Designing an antibody against a Mesorhizobium DUF3606 protein

A tyrosine sits on a helix of this DUF3606 domain-containing protein from Mesorhizobium, flanked by glycines that leave the backbone exposed. Nearby lie a valine-rich patch and a cluster of charged residues. Our binder is an antibody Fv, numbered sequentially along each chain. Every structure and binding outcome here is computed rather than measured.

Target: MADDSAEHVFRNPNRVSADEAYEVGYFAGVNGITEDQVRALIKLHGEDVVVLVIEARKLREPEQHPLPSVPL

Starting Fv: VH: EVQLVESGGGLVQPGGSLRLSCAASGFTFSEHFMTWVRQAPGKGLEWVSYIFSDGDNTYYADSVKGRFTISRDNSKNTLYLQMNSLRAEDTAVYYCARHQRLYGTIGMDVWGQGTLVTVSS VL: DIQMTQSPSSLSASVGDRVTITCQASQDLVYNINWYQQKPGKAPKLLIYDATYLHTGVPSRFSGSGSGTDFTFTISSLQPEDIATYYCQQTLYVPITFGQGTKVEIK

Predicted complex (target, then binder):
């Protein structure tokens, strides 16, 4: 069987499989969130890699942006 | 001062083995993911291996799978690369690098100065 | 493997010029790209992470933009100390891959 150039971390390069601990762990590490956070995002948004990267970025930033400048 | 210092490089024959060490200081080593990156003379950067902060998850470039083993000892603040069955194409400067702990795709924000491995008969 | 293609492979520019380097990925990376500077004989240094964020202590003349497959790195006003080779890097997929590098020289 020809499995010579498959993405070794993600079985499907477009999806993070919630059932594969090593996929969840890798995604968590390279996106700067925890494995529990990855699993929570998958429950909310599904397994699509593009969506998960977008949502992971939002999760990292929502309460750590600098406060807005004082009005005026 | 945040610092990474590689050691263990040298001249070795094809089929030989070397163990690289990377001594970390000035930061909480156990909180950071770590990577080995190599650079052949006159060539670009090539990622070699990646290890999680607790040591439980490791990933390898295809060119080194089955021959190289990344490990860490968080009690000694040291990263290791065991290199077996060395080949001429493994000749390179080997850098250890620290991943950012916070935010974004993990960039490698601290690098050692590298240790040269030469595989030649 | 994800191919990261940088353009140009080398360039020469004058002090004060705007320098632009592009990086094209063979697959959608969303934002998972970093940029490094490597001066001759030295280890690489992180400049930009997550496509657009400036690493701490990096001069503001450096910037990054783009998403998906097309990314741009810019030096707004080239300085003599910016002579180096610049690399893009993706981390979304294993193996982690770098672009081939862009050598920047001063005329």
């Amino acid at each position: 069987m020809a499995d010579d150039s498959a993405e070794h971390v993600f079985r499907n390069p477009n999806r993070v499989s919630a059932d594969e601990a090593y996929e969840v762990g890798y995604f968590a590490g390279v996106n700067g969130i925890t494995e529990d956070q990855v699993r929570a995002l998958i429950k909310l948004h599904g397994e699509d890699v593009v969506v998960l990267v977008i949502e992971a970025r939002k999760l990292r930033e929502p309460e750590q942006h600098p406060l807005p400048s004082v009005p005026l | 001062e945040v610092q990474l210092v590689e050691s263990g490089g040298g001249l070795v024959q094809p089929g030989g083995s070397l163990r690289l060490s990377c001594a970390a200081s000035g930061f909480t080593f156990s909180e950071h993911f770590m990577t080995w990156v190599r650079q052949a003379p006159g060539k670009g950067l090539e990622w070699v291996s990646y290890i999680f902060s607790d040591g439980d998850n490791t990933y390898y470039a295809d060119s080194v799978k089955g021959r190289f083993t990344i490990s860490r000892d968080n009690s000694k603040n040291t990263l290791y690369l065991q290199m077996n069955s060395l080949r001429a194409e493994d000749t390179a400067v080997y850098y250890c690098a620290r991943h950012q702990r916070l935010y974004g795709t993990i960039g490698m924000d601290v690098w050692g100065q590298g240790t040269l491995v030469t595989v030649s008969s | 493997d994800i191919q990261m293609t940088q353009s140009p492979s080398s360039l020469s520019a004058s002090v004060g010029d705007r320098v632009t380097i592009t990086c094209q990925a063979s697959q959608d990376l969303v934002y998972n790209i970093n940029w490094y500077q490597q001066k001759p004989g030295k280890a690489p240094k992180l400049l930009i992470y997550d496509a657009t964020y400036l690493h701490t202590g990096v001069p503001s003349r450096f910037s990054g933009s783009g998403s998906g497959t097309d990314f741009t790195f810019t030096i707004s006003s080239l300085q003599p100390e910016d002579i180096a080779t610049y690399y893009c890097q993706q981390t979304l997929y294993v193996p982690i891959t770098f672009g081939q590098g862009t050598k920047v020289e001063i005329k």

Binder residues are marked heavy or light; all others are the target's. In the starting model, heavy-chain aromatics gather around G25, Y26 and G29, while the light chain covers V49, V50 and V53 and reaches the charged R57, R60 and E61. Each variant is compared with the incumbent, the best design so far.

1. Does the heavy Y59->W/heavy Y103->F/light Y53->F/light V94->N variant lose affinity for the target? Prediction: yes, affinity is lost. Heavy Y59 and light V94 originally rest against V9 and Y26, light Y53 hydrogen-bonds to R57 and E61, and heavy Y103 has no steady partner. The variant cannot be placed reliably, so its new contacts are unknown.

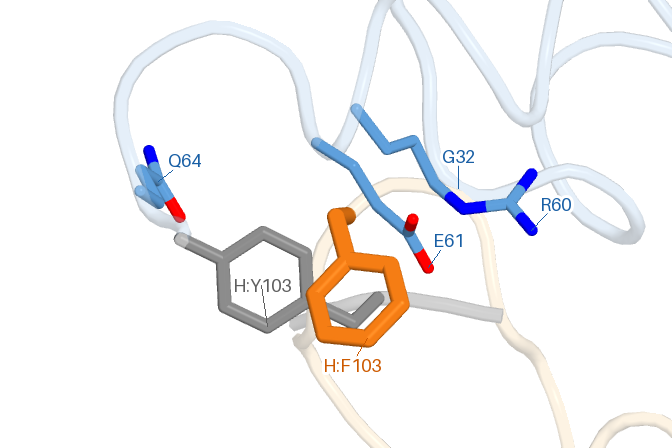
Heavy Y103->F overlaid on the earlier pose near G32, R60 and E61, with the old side chain gray, the new orange and target residues blue. Each close-up shows one of several predicted models, with close polar atoms joined by dashes; the text follows the consensus of the predictions, so the two can differ.

2. What does light Y53->F/light L92->D do to binding? Prediction: it reduces binding. Again, no reliable pose emerges. Phenylalanine lacks the hydroxyl for hydrogen bonding to R57 and E61, and aspartate puts a charge where leucine meets V49 and V53. Either could be costly.

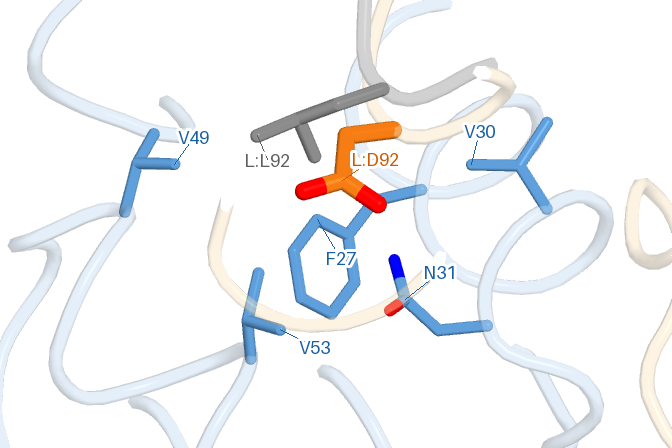
Light L92->D overlaid on the earlier pose, near V49 and V53.

3. Does heavy F33->W/heavy Y50->F hold onto the target as well as before? Prediction: yes, and even better. The pose shifts, but heavy 33 still lies against G29 and heavy 50 against Y26. Tryptophan's broader ring may cover the exposed glycine better, though the mutations are not tested separately. This becomes the incumbent.

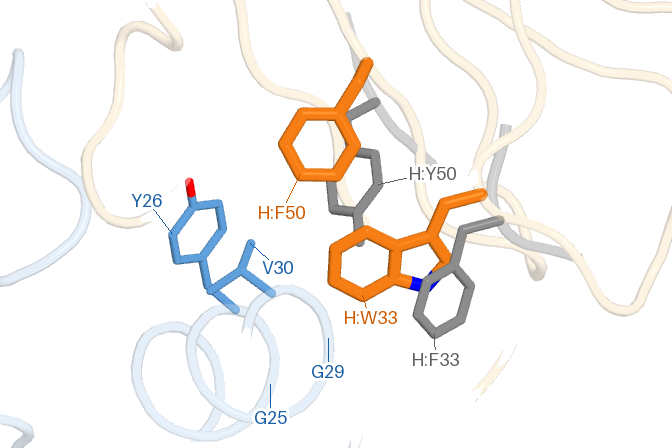
Heavy F33->W/heavy Y50->F beside Y26 and G29.

4. Does heavy Y59->M/light V30->W lose affinity? Prediction: yes, a great deal. Heavy Y59 gives up its ring beside V9 and Y26, and tryptophan may be too bulky where light V30 nestles among V50, V53 and I54. Without a dependable pose, both explanations are tentative.

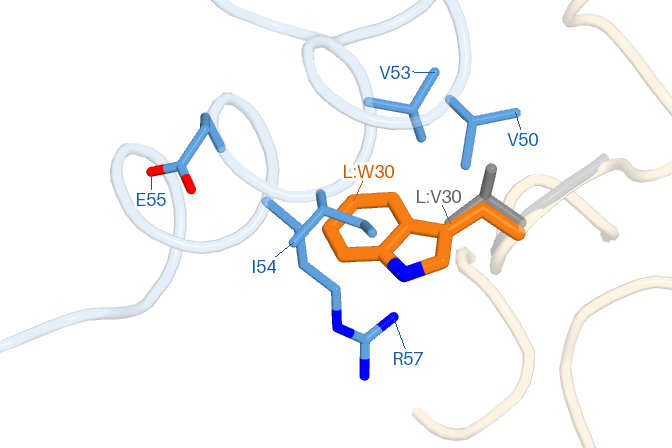
Light V30->W overlaid on the earlier pose, near V50, V53 and I54.

5. How does heavy E31->K/heavy R101->E affect binding? Prediction: binding is essentially unaltered. Heavy 31 has no steady contact either way, and heavy 101 loses only a glancing touch on L72, which may explain why reversing their charges matters little. Contacts elsewhere are traded as the pose shifts. The incumbent stays.

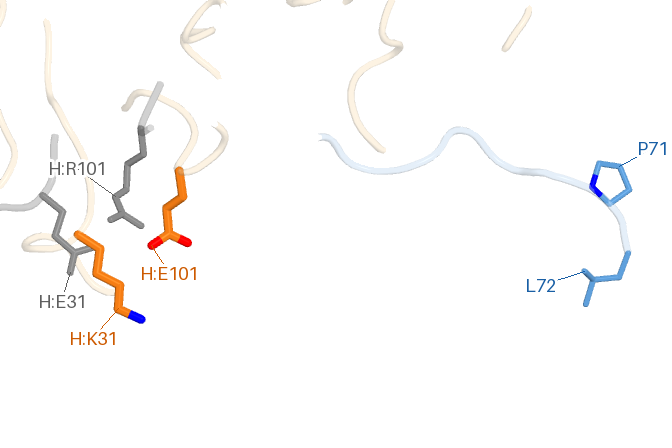
Heavy R101->E/heavy E31->K, with P71 and L72.

6. Does heavy F50->Y/heavy Y103->Q hold on as well as before? Prediction: yes, better still. Heavy 50 keeps touching Y26, while heavy 103 gives up P71 and a backbone hydrogen bond with G32. The benefit may come from the shifted pose, in which heavy H99 bonds to the G29 backbone, heavy R101 meets G29 and heavy I106 meets N31. Both mutations carry forward.

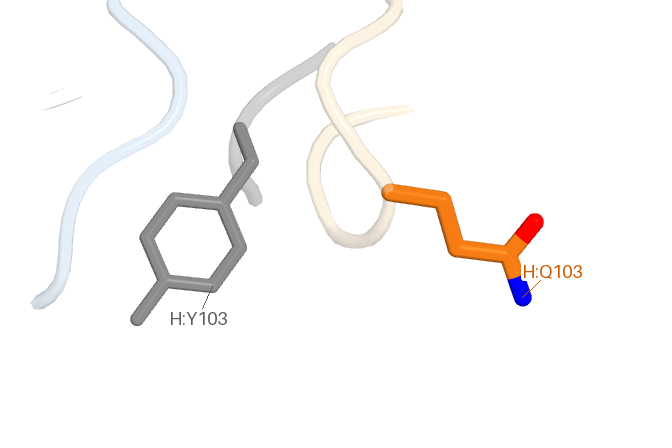
Heavy Y103->Q, with the old binder overlaid on the new pose and no target residue near enough to draw.

7. Does heavy S53->N/light Y53->K lose affinity? Prediction: no, it gains affinity. Light Y53 lies against R57 and hydrogen-bonds to E61; lysine instead makes a salt bridge with E61, which plausibly outweighs repulsion from R57 and R60. Heavy 53 has no steady contact before or after. The pose also moves, so credit is uncertain. This is the new incumbent.

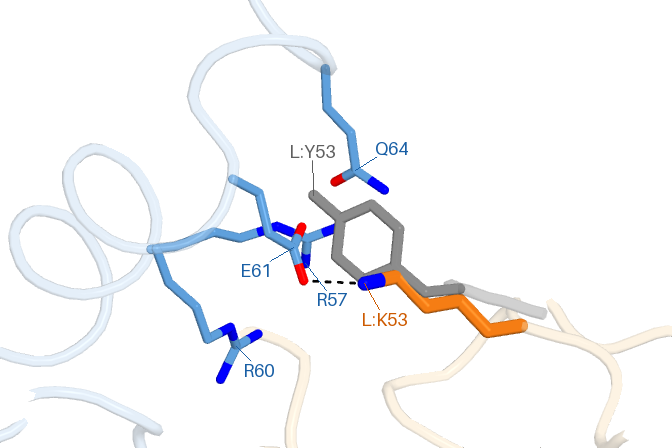
Light Y53->K near R57, R60 and E61.

8. What is the binding consequence of heavy Y50->D/heavy G104->Q/light K53->R/light T91->R? Prediction: enhanced binding. Light R91 keeps threonine's backbone bond to Y26, and now also leans on V30 and bonds to its backbone. Light R53 retains the E61 salt bridge without crowding R60. Heavy D50 lets go of Y26, and heavy 104 still only grazes the target. Elsewhere, heavy W33 reaches V30, heavy L102 reaches T34, and heavy Q103 pairs backbones with G32. No single mutation can claim the gain, and all carry forward.

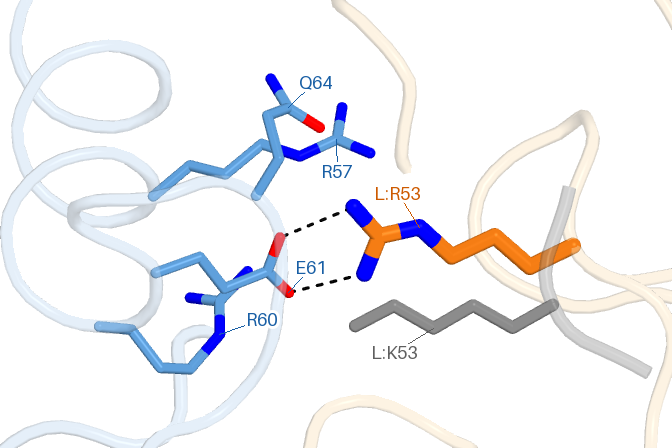
Light K53->R near R57, R60 and E61.

9. Does heavy D50->Y/heavy Q100->P hold on as well as before? Prediction: no, it holds on less well. Tyrosine regains Y26, but proline loses heavy Q100's hydrogen bond to the V30 backbone. Proline may also reshape the loop, since heavy Q103's bond with G32 disappears.

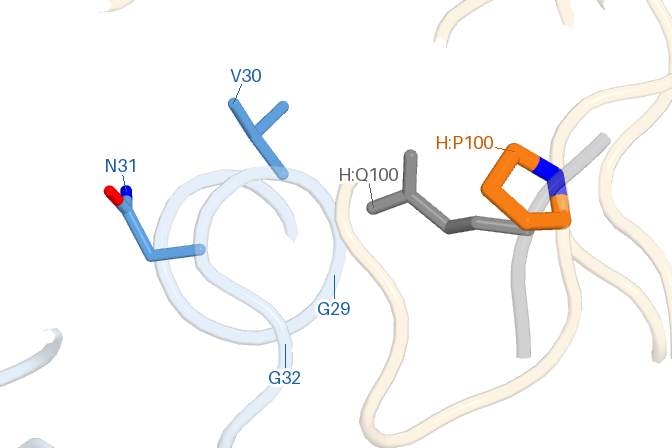
Heavy Q100->P beside G29, V30, N31 and G32.

10. Does light R53->K/light V94->M lose affinity? Prediction: yes, severely. Lysine keeps the E61 salt bridge but again approaches the like-charged R60. Methionine keeps Y26 and adds F10. Meanwhile, heavy L102 leaves I33 and T34, and heavy Y59 loses its bond to the Y26 backbone. The mutated residues' own contacts hardly explain so large a drop.

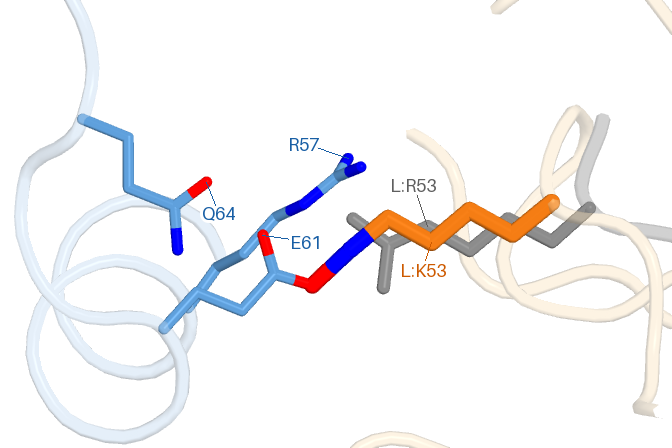
Light R53->K near R57 and E61.

11. What does light Y31->F/light V94->M do to binding? Prediction: it greatly reduces binding. Phenylalanine stays against V53 and R57 and adds I54, but cannot make tyrosine's hydrogen bond to R60. Methionine again reaches F10. The pose shifts and heavy Y59 loses its bonds to the backbone of Y22 and Y26, suggesting that extra nonpolar contact does not repay these polar losses.

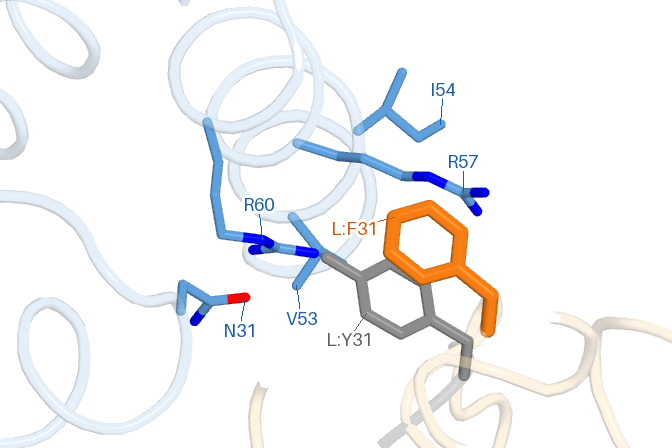
Light Y31->F among V53, I54, R57 and R60.

12. Does heavy T105->W/light R53->H hold on as well as before? Prediction: no, its grip weakens. Tryptophan keeps threonine's contact with R60 but loses N31. Histidine, shorter than arginine and mostly neutral, gives up the E61 salt bridge and merely brushes R57. Heavy L102 also slips off I33 and T34.

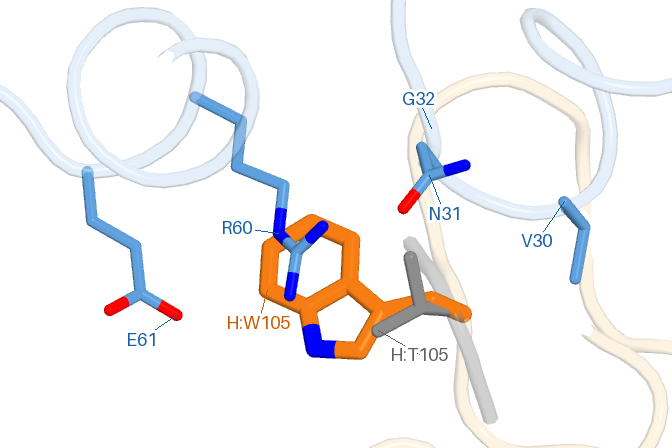
Heavy T105->W near N31 and R60.

13. Does heavy D50->Y/light Y31->F lose affinity? Prediction: yes, affinity falls. Heavy Y50 recovers Y26, while light F31 keeps V53 and R57 but forfeits the R60 hydrogen bond. As in the previous return to heavy Y50, heavy W33 loses V30, hinting that the two rings compete in this pose.

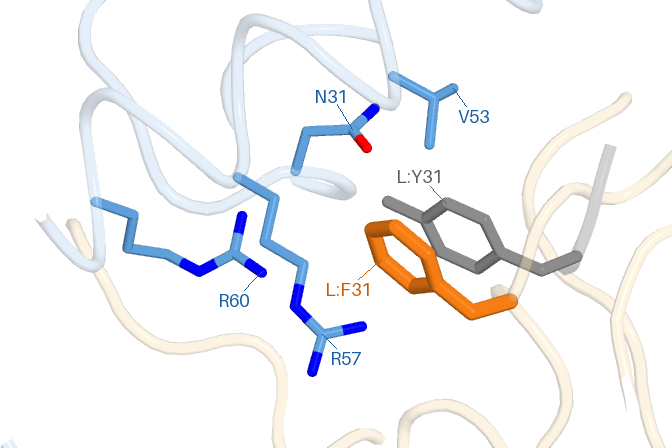
Light Y31->F near V53, R57 and R60.

14. How does heavy Y59->E/heavy Q103->R/light R53->F/light R91->K affect binding? Prediction: binding is sharply reduced. Heavy E59 still touches Y22 but loses Y26 and the hydrogen bonds to both residues' backbones. Heavy R103 drops the G32 bond, light F53 loses the salt bridge, and light K91 keeps Y26 but releases V30. With so much changed and the pose shifted, blame cannot be divided.

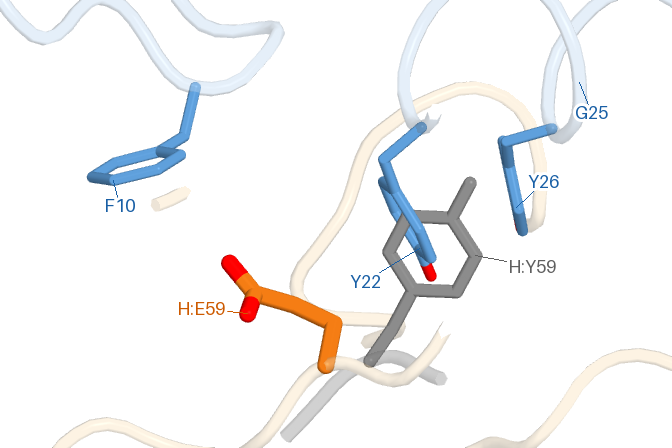
Heavy Y59->E beside Y22 and Y26.

15. Does light R91->E/light V94->M hold on as well as before? Prediction: yes, about as well. Glutamate loses arginine's hydrogen bonds and only skims V30, while methionine adds F10. New bonds may compensate: heavy N57 to E35, light N32 to N31, and a salt bridge from light D50 to R57. Neither light R91 nor light V94 appears indispensable, but the incumbent stays.

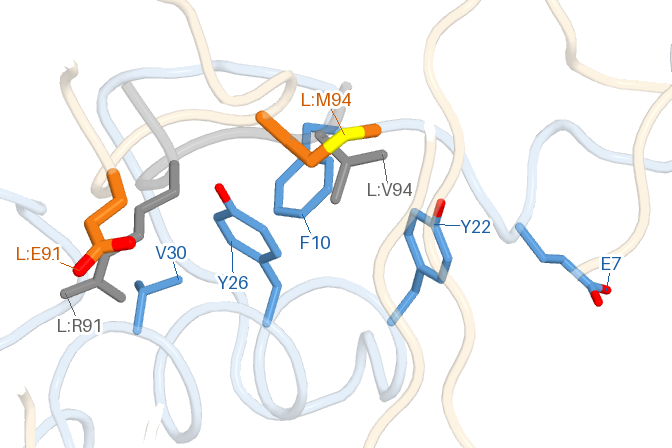
Light V94->M/light R91->E near F10, Y26 and V30.

16. Does heavy L102->W/light Y93->W lose affinity? Prediction: yes, by a wide margin. Heavy W102 trades I33 and T34 for G32. Light W93 leaves V49 for a broad patch including F10, P13, Y26 and F27. The added bulk may displace neighbors, since heavy Q103 loses its G32 bond and light R91 its Y26 bond.

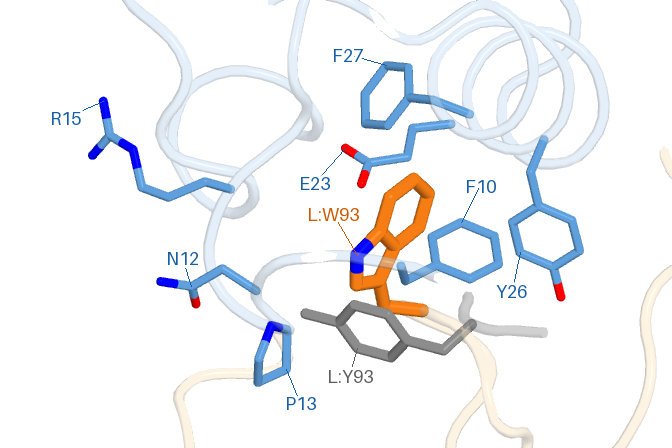
Light Y93->W among F10, P13, Y26 and F27.

The best design overall is variant 8, carrying heavy F33->W/Y50->D/S53->N/Y103->Q/G104->Q and light Y53->R/T91->R. It is predicted to bind far better than the start, with moderate confidence in the modelled interface.

Final Fv: VH: EVQLVESGGGLVQPGGSLRLSCAASGFTFSEHWMTWVRQAPGKGLEWVSDIFNDGDNTYYADSVKGRFTISRDNSKNTLYLQMNSLRAEDTAVYYCARHQRLQQTIGMDVWGQGTLVTVSS VL: DIQMTQSPSSLSASVGDRVTITCQASQDLVYNINWYQQKPGKAPKLLIYDATRLHTGVPSRFSGSGSGTDFTFTISSLQPEDIATYYCQQRLYVPITFGQGTKVEIK

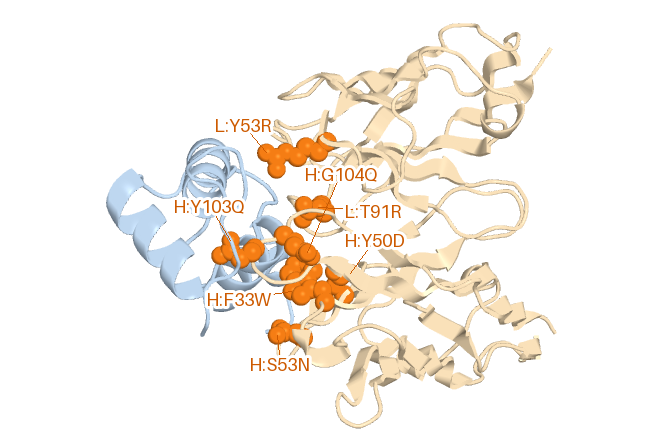
The final complex, with the target pale blue, the binder pale orange and side chains that differ from the start as orange spheres.

So what does this target want? Most mutations come in groups, so the lessons are inferences. Along the Y22 to V30 stretch, the predictions favor aromatic cover from heavy W33, F52 and Y59, plus hydrogen bonds to the backbone from heavy Y59, heavy Q100 and light R91, though the last can be traded for contacts elsewhere. In the adjoining loop, they favor heavy Q103 pairing with G32 and a leucine at heavy 102 against I33 and T34.

The V49, V50 and V53 patch appears to suit modest nonpolar side chains such as light V30 and L92. At the charged cluster, the predictions favor light Y31, whose hydroxyl can reach R60, and a long positive side chain at light 53, preferably arginine, to meet E61.

They disfavor variants that replace heavy Y59, remove the light Y31 hydroxyl, put proline at heavy 100 or charge at light 92, or introduce tryptophan at light 30, light 93, heavy 102 or heavy 105. Touching more of the target is not enough to improve predicted binding when existing hydrogen bonds are lost along the way.